User: A phenylalanine, set in a loop of lysines and other ring-bearing residues, stands out at this site on the PX domain of sorting nexin Mvp1 from Schizosaccharomyces pombe.

The target is: TSFPASLEMNVDIDLEPSGYFFYRHNNYIISDSSNTREVLRRYSDFFWLHSYLMKKYPFRRVPLIPLKKFHFAKRNASTQNSFLEHRRQELSDFVNDLSHHPIFSNDEVVRVFFTEPNVF

The starting minibinder is: SKEIKRLRRIIAKKKAVIIELIREYFGKKDAEKIINMLRNAKTADEVVDVLQKVDELAGGKDVDDVKENLLMLILVASKLDKALQ

Here is the predicted structure of the unmutated complex.
Amino acid sequence: TSFPASLEMNVDIDLEPSGYFFYRHNNYIISDSSNTREVLRRYSDFFWLHSYLMKKYPFRRVPLIPLKKFHFAKRNASTQNSFLEHRRQELSDFVNDLSHHPIFSNDEVVRVFFTEPNVF
Amino acid sequence: SKEIKRLRRIIAKKKAVIIELIREYFGKKDAEKIINMLRNAKTADEVVDVLQKVDELAGGKDVDDVKENLLMLILVASKLDKALQ
């Protein structure tokens, strides 16, 4: 098949999560430029998806995800915010790499990850 | 303004969650020390001081849940600091 239509994807940090238990984890909001729907994912959901792809496609280059832990090299808010923004950007790059990839963009688990709020 | 009120509400909610996490991960004496610092923190840089105290008192223990929540609080506090300028 031909390349799927490209979508620009956004990964944003969720500042106002609902529910006390969901608030204990940092959530990311995944959306695209053509869609009013948003899905919430935690870092562990991205880690799971990456692991799934590595297992299913052992001979393909799976896009990288950021490491779970931050390195605390500096002692001010600006530096700490830069690390958090870098993590967001790397997750955004991962999502966009998947959405533009001829094989991964057609994977049903990947499509569900981008679109279905209640399955992860 | 509406944005300042929104940010203050988010900060209050995040502090409450972080306080619960601190009590889960630290002994009573250490937890109260960190909680007192957090309650008195008004600026993003003051929240960074809390994060550094958490790291110091953890002594190598895995307290990532506390640290990640503090990182988010630092971000929100930075937005409030900017809005108040």

How do they meet?

Reply: All structures and binding effects here are computed by a model, not measured. The binder's helix 1 lies along target Glu16 and Arg24, while helices 3 and 4 flank that phenylalanine, Phe72. Each round mutates the parent sequence, meaning the best design so far, and is compared with it.

User: What does I34L do? Binder Ile34, in helix 2, has no stable contact with the target.

Reply: Predicted binding is essentially unchanged, so the parent sequence stays. Leucine makes no lasting contact either.

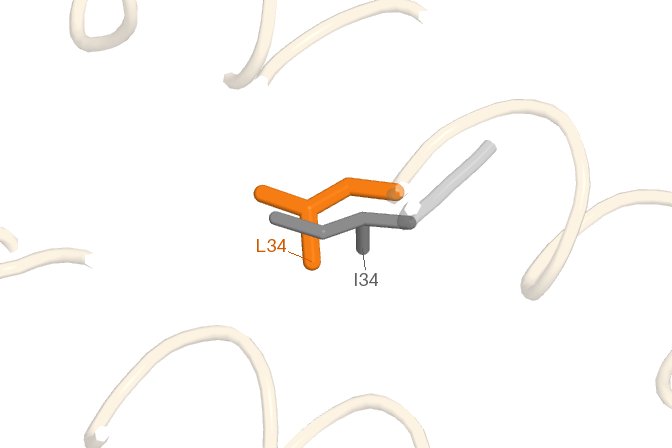
I34L, with no target residue near enough to draw; close-ups show old side chains gray, new ones orange and target residues blue. Only one of the repeated predictions is pictured each time, with dashes for its possible hydrogen bonds; the description keeps to bonds found in a majority of the models.

User: What about K13F, D45I, E68T and N69D together? Binder Lys13 grazes target Tyr23, while Asp45 and Asn69 hydrogen-bond to the backbone at target Ala77 and Arg24. Binder Glu68 forms a salt bridge with target Arg87 and a backbone hydrogen bond to Asn26.

Reply: The predicted effect is strongly negative, and the set is dropped. The model finds no reliable placement for the binder. Losing several polar anchors may be responsible, but no single mutation can be blamed.

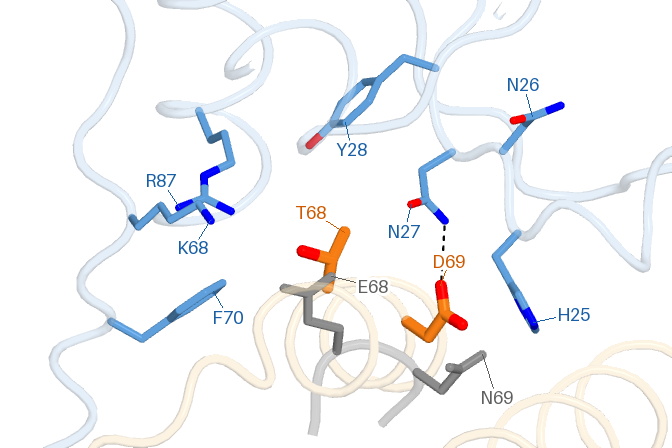
E68T and N69D near target Asn26, Phe70 and Arg87.

User: And L75V? Binder Leu75, in helix 4, nestles against target Ile13, Leu15 and Leu84, with a backbone hydrogen bond to Asn81.

Reply: This is expected to reduce affinity, so leucine stays. Valine touches only target Leu15, and the binder shifts. It is probably too short to span this hydrophobic patch.

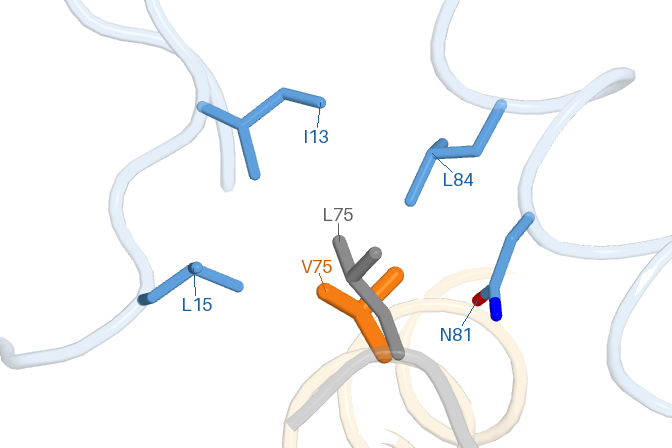
L75V beside target Ile13, Leu15, Asn81 and Leu84.

User: In the same helix, binder Met72 rests on target Ile13 and Asn26. How does M72Q fare?

Reply: Predicted affinity hardly moves, and methionine is retained. Glutamine touches target Ile13 and Asn27 and hydrogen-bonds to the latter's backbone as the binder repositions. This partly polar spot seems to accept either side chain.

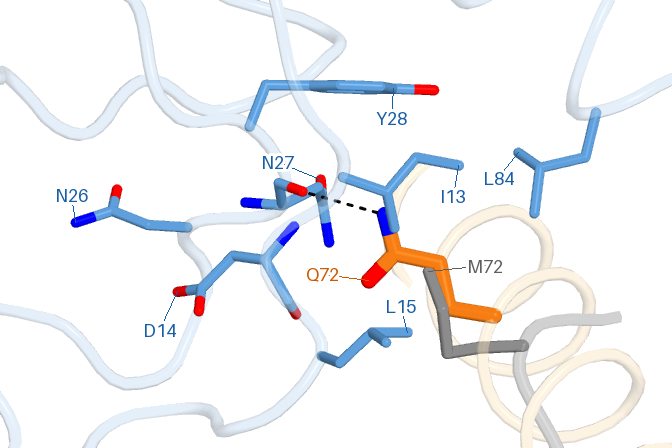
M72Q among target Ile13, Asn26 and Asn27.

User: What does L75I do to that leucine's seat on target Ile13, Leu15 and Leu84?

Reply: The variant is predicted to bind worse and is discarded. Isoleucine reaches target Leu15 and Leu84 but misses Ile13, and the binder moves. Since the two side chains are isomers, shape likely matters: isoleucine, like valine, branches close to the backbone.

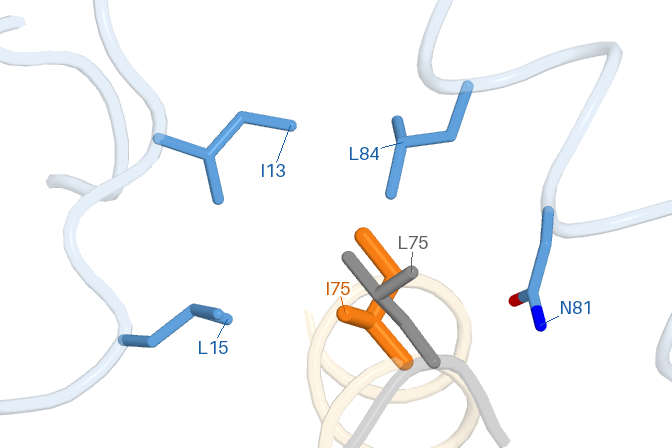
L75I with target Ile13, Leu15 and Leu84.

User: Binder Leu51, in helix 3, leans on target Phe72. What comes of L51V?

Reply: The predicted effect is neutral, leaving the parent sequence as it is. Valine still meets the ring, so leucine's extra length appears unnecessary.

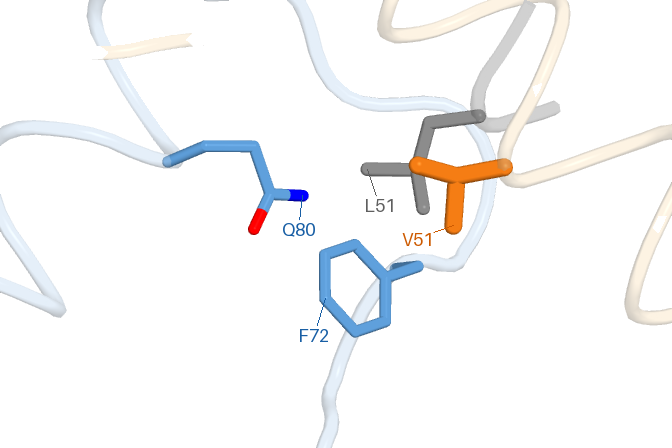
L51V next to target Phe72 and Gln80.

User: And L71N? Binder Leu71, in helix 4, sits against target Phe70, Phe72 and Gln80.

Reply: It is expected to enhance affinity, and this variant becomes the parent sequence. Asparagine contacts target Phe70 and Leu84 and hydrogen-bonds to Gln80. Its amide may help by pairing with the polar member of a largely hydrophobic cluster.

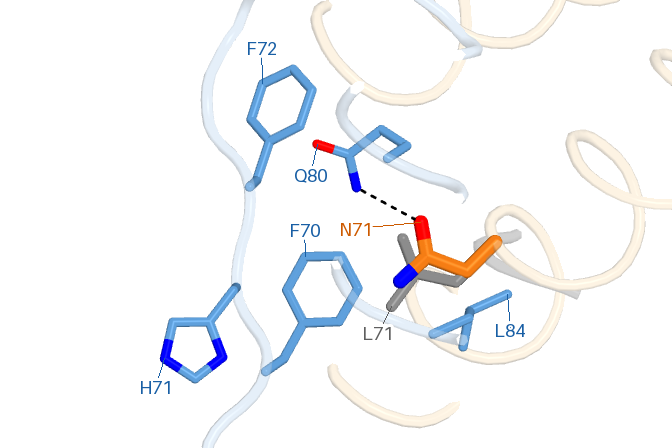
L71N amid target Phe70, Phe72, Gln80 and Leu84.

User: Binder Leu75 now touches target Leu15, Asn81 and Leu84. What happens with L75Q?

Reply: Predicted binding is weaker, so it is set aside. Glutamine keeps target Leu84 and the backbone hydrogen bond to Asn81, but loses Leu15, and the binder shifts. The patch apparently wants leucine's nonpolar character as well as its shape.

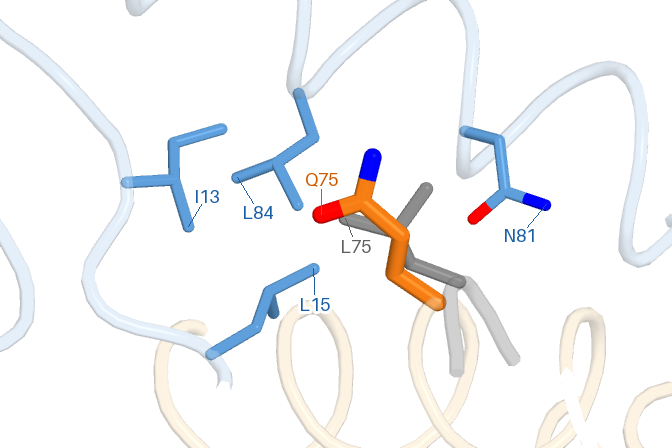
L75Q facing target Leu15, Asn81 and Leu84.

User: How about M72L, where the binder's methionine still lies on target Ile13 and Asn26?

Reply: It is predicted to bind about as well, and the parent sequence stands. Leucine meets target Ile13, Asn27 and Leu84. Together with the glutamine result, this suggests a tolerant position.

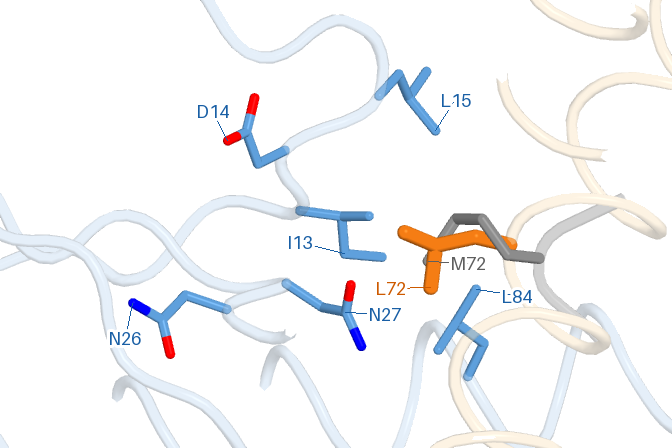
M72L near target Ile13, Asn27 and Leu84.

User: Binder Leu51 now contacts both Phe72 and Gln80 of the target. What about L51G?

Reply: Predicted binding is stronger, and glycine is carried forward. It only brushes target Phe72, but binder Gln52 and Asp55 gain hydrogen bonds to that residue's backbone. Removing the side chain may let the loop settle against helix 3, whereas valine perhaps left too much bulk.

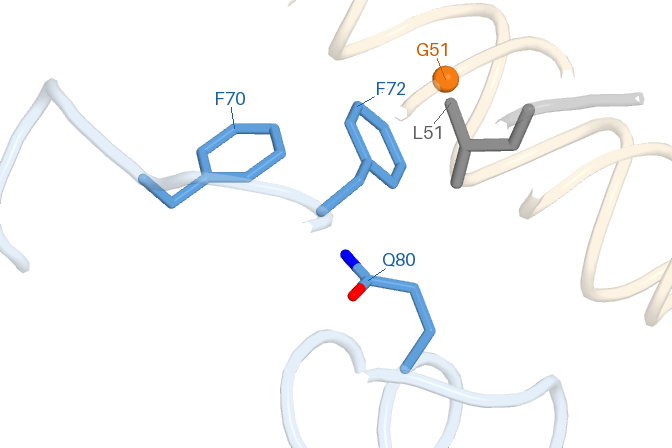
L51G opposite target Phe70, Phe72 and Gln80.

User: What does E68W do? Binder Glu68, in helix 4, pairs with target Arg87.

Reply: It is expected to reduce affinity sharply and is not kept. Tryptophan lies against target Phe70, Leu84 and Arg87, but the salt bridge is gone. Added packing seems a poor substitute for a charge that complements the arginine.

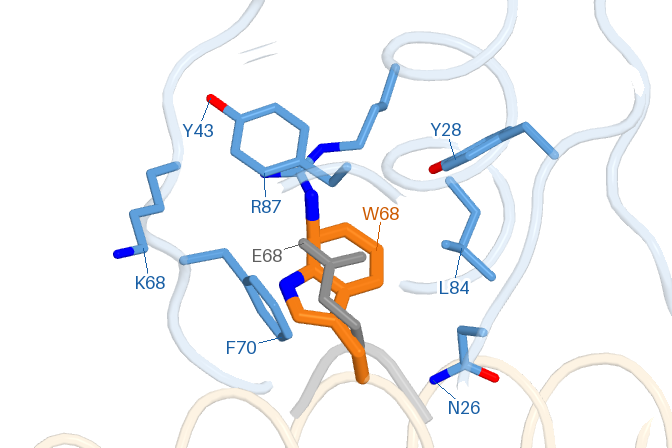
E68W with target Phe70, Leu84 and Arg87.

User: Now take K14R, I34L, D55E and N71L. Binder Lys14 touches target Leu15 and bonds to its backbone, and Ile34 is off the interface. Binder Asp55 bonds to the target's Phe72 backbone, while Asn71 meets Phe70, Gln80 and Leu84.

Reply: The combination is predicted to bind better, and all four enter the parent sequence. Arg14 hydrogen-bonds to target Asn27 and the backbone of Asp14 and Leu15, and rests on Pro17. Glu55 keeps the Phe72 bond, adds one to target His71, and lies against both rings. Leu71 contacts target Phe70, Gln80, Phe83 and Leu84, while Leu34 stays clear.

The longer reach of arginine and glutamate plausibly helps, but credit cannot be divided. Asparagine was favored at position 71 earlier, so leucine's return may contribute nothing.

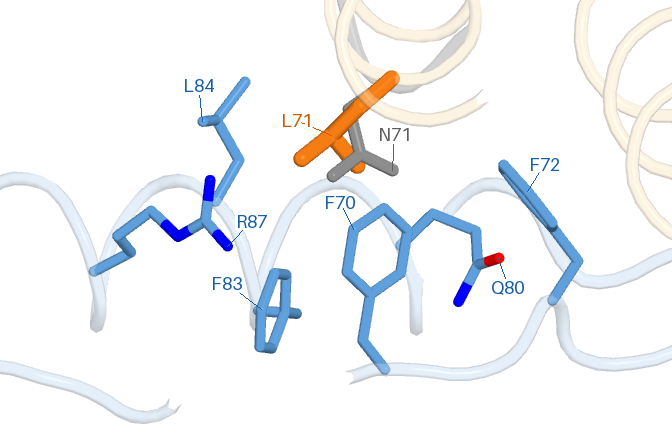
N71L among target Phe70, Gln80, Phe83 and Leu84.

User: What of I10V, A44S, E55K and E68D? Binder Ile10 lies on target Glu16, and Ala44 skims target Ala77. Binder Glu55 holds target His71 and Phe72, and Glu68 pairs with Arg87.

Reply: Predicted binding is much weaker, so none is adopted. Val10 and Ser44 keep similar contacts, but Lys55 retains only the backbone bond to target Phe72. Asp68 loses the salt bridge and just grazes target Asn26. Aspartate may be too short despite its charge, though the mutations are not separated.

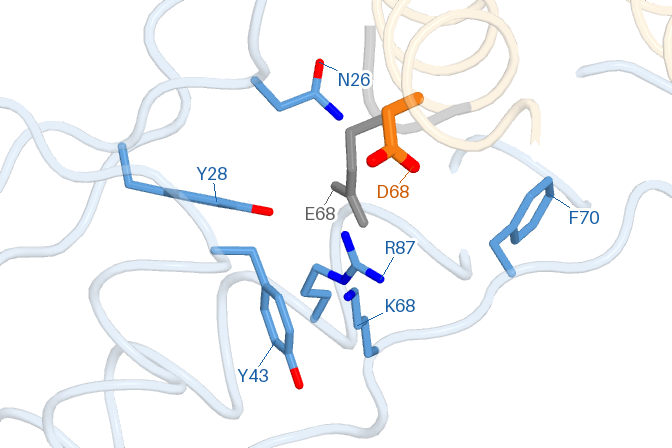
E68D near target Asn26 and Arg87.

User: And E68L alone, replacing the binder's partner for target Arg87?

Reply: The predicted effect is heavily negative, and glutamate remains. Leucine touches only target Phe70. As with tryptophan, the missing salt bridge is the likely cause.

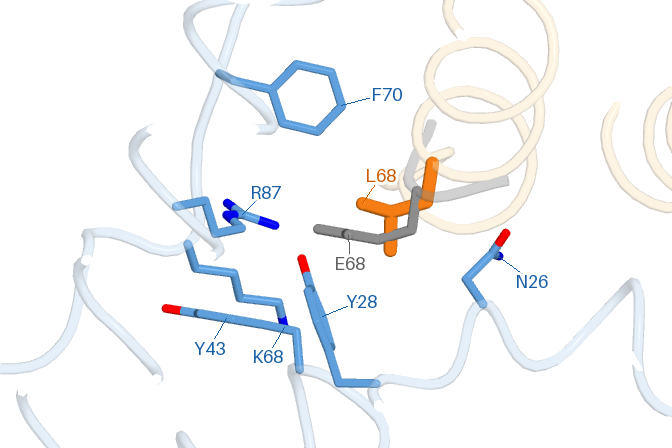
E68L beside target Phe70 and Arg87.

User: How do K13H, V17D, V48A and E55D fare? Binder Lys13 bonds to the target's Pro17 backbone, Val17 touches target Phe22, Val48 touches target Ala77, and Glu55 engages target His71 and Phe72.

Reply: Predicted affinity stays about level, and the parent sequence is unchanged. His13 rests on target Pro17, which Asp17 only brushes. Ala48 lightly touches the target's Phe72 loop and the adjoining helix. Asp55 loses the hydrogen bond to target His71 but keeps the one to Phe72. These positions may be forgiving, or their effects may cancel.

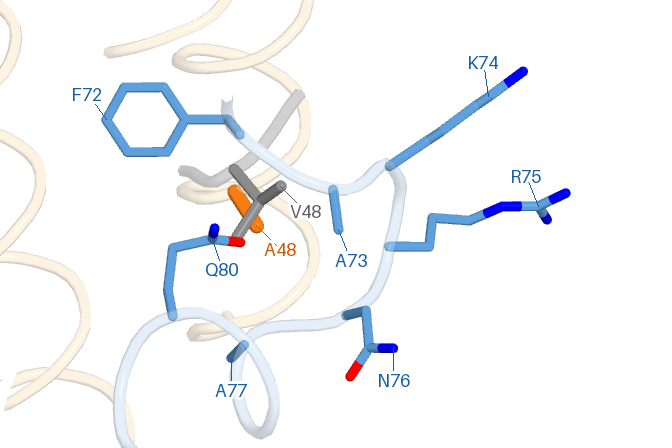
V48A along target Phe72, Arg75, Asn76 and Ala77.

User: Binder Gln52, in helix 3, bonds to the backbone of target Phe72 and touches its neighbor Lys74. What does Q52F bring?

Reply: It is predicted to bind worse, so glutamine stays. The ring spreads over target Phe72, Ala73, Lys74 and Arg75 but cannot make the hydrogen bond. The loop's backbone probably prefers a polar partner.

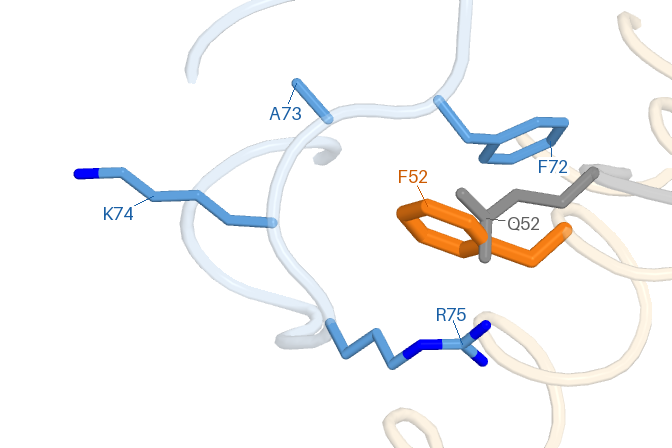
Q52F against target Phe72, Ala73, Lys74 and Arg75.

User: And R14A, D45I, E46D and V48H? Binder Arg14 engages target Asp14, Leu15, Pro17 and Asn27. Binder Asp45 bonds to the target's Ala77 backbone, Val48 touches that alanine, and Glu46 has no stable contact.

Reply: These are expected to reduce affinity greatly and are dropped. Ala14 and Asp46 make no lasting contact, and Ile45 merely skims target Ala77. His48 bonds to the target backbone at Phe72 and Arg75 and packs more widely. The lost hydrogen bonds at binder positions 14 and 45 may outweigh that gain, though neither is tested alone.

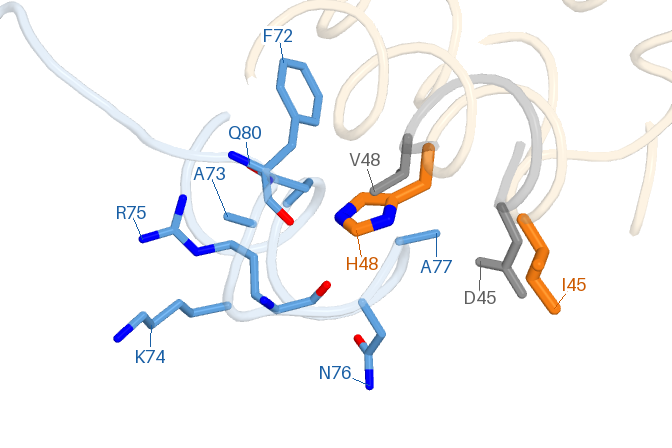
V48H and D45I near target Phe72, Arg75 and Ala77.

User: Which design comes out best, and what does this target want?

Reply: The best differs from the start by K14R, I34L, L51G and D55E. It is predicted to bind far better, with a confidently modelled interface.

Its sequence is: SKEIKRLRRIIAKRKAVIIELIREYFGKKDAEKLINMLRNAKTADEVVDVGQKVEELAGGKDVDDVKENLLMLILVASKLDKALQ

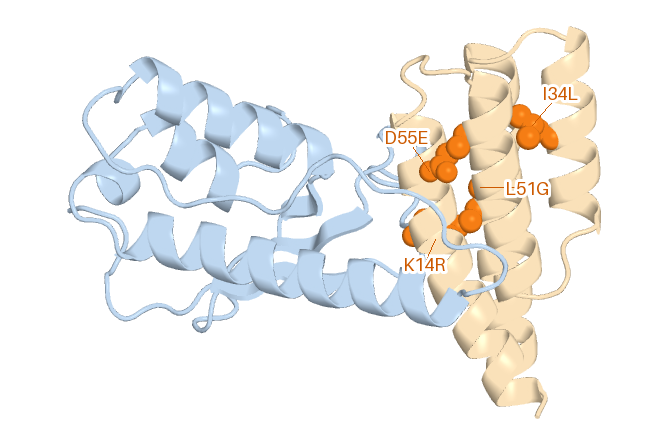
The final complex, with the target pale blue, the binder pale orange and changed side chains as orange spheres.

The predictions most clearly favor two residues in binder helix 4: glutamate at 68 to pair with target Arg87, and leucine at 75 to cover target Ile13, Leu15 and Leu84. Binder position 71 accommodates asparagine or leucine, and 72 accepts methionine, glutamine or leucine.

Around target Phe72, they favor glycine at binder position 51, with hydrogen-bonding side chains at 52 and 55 for the loop's backbone. Arginine at binder position 14 and aspartate at 45 also look useful, though that evidence comes from grouped mutations.

They argue against removing the charge at binder position 68 and, less certainly, shortening that side chain. They also disfavor valine, isoleucine or glutamine at 75, and trading the hydrogen bond at 52 for an aromatic ring.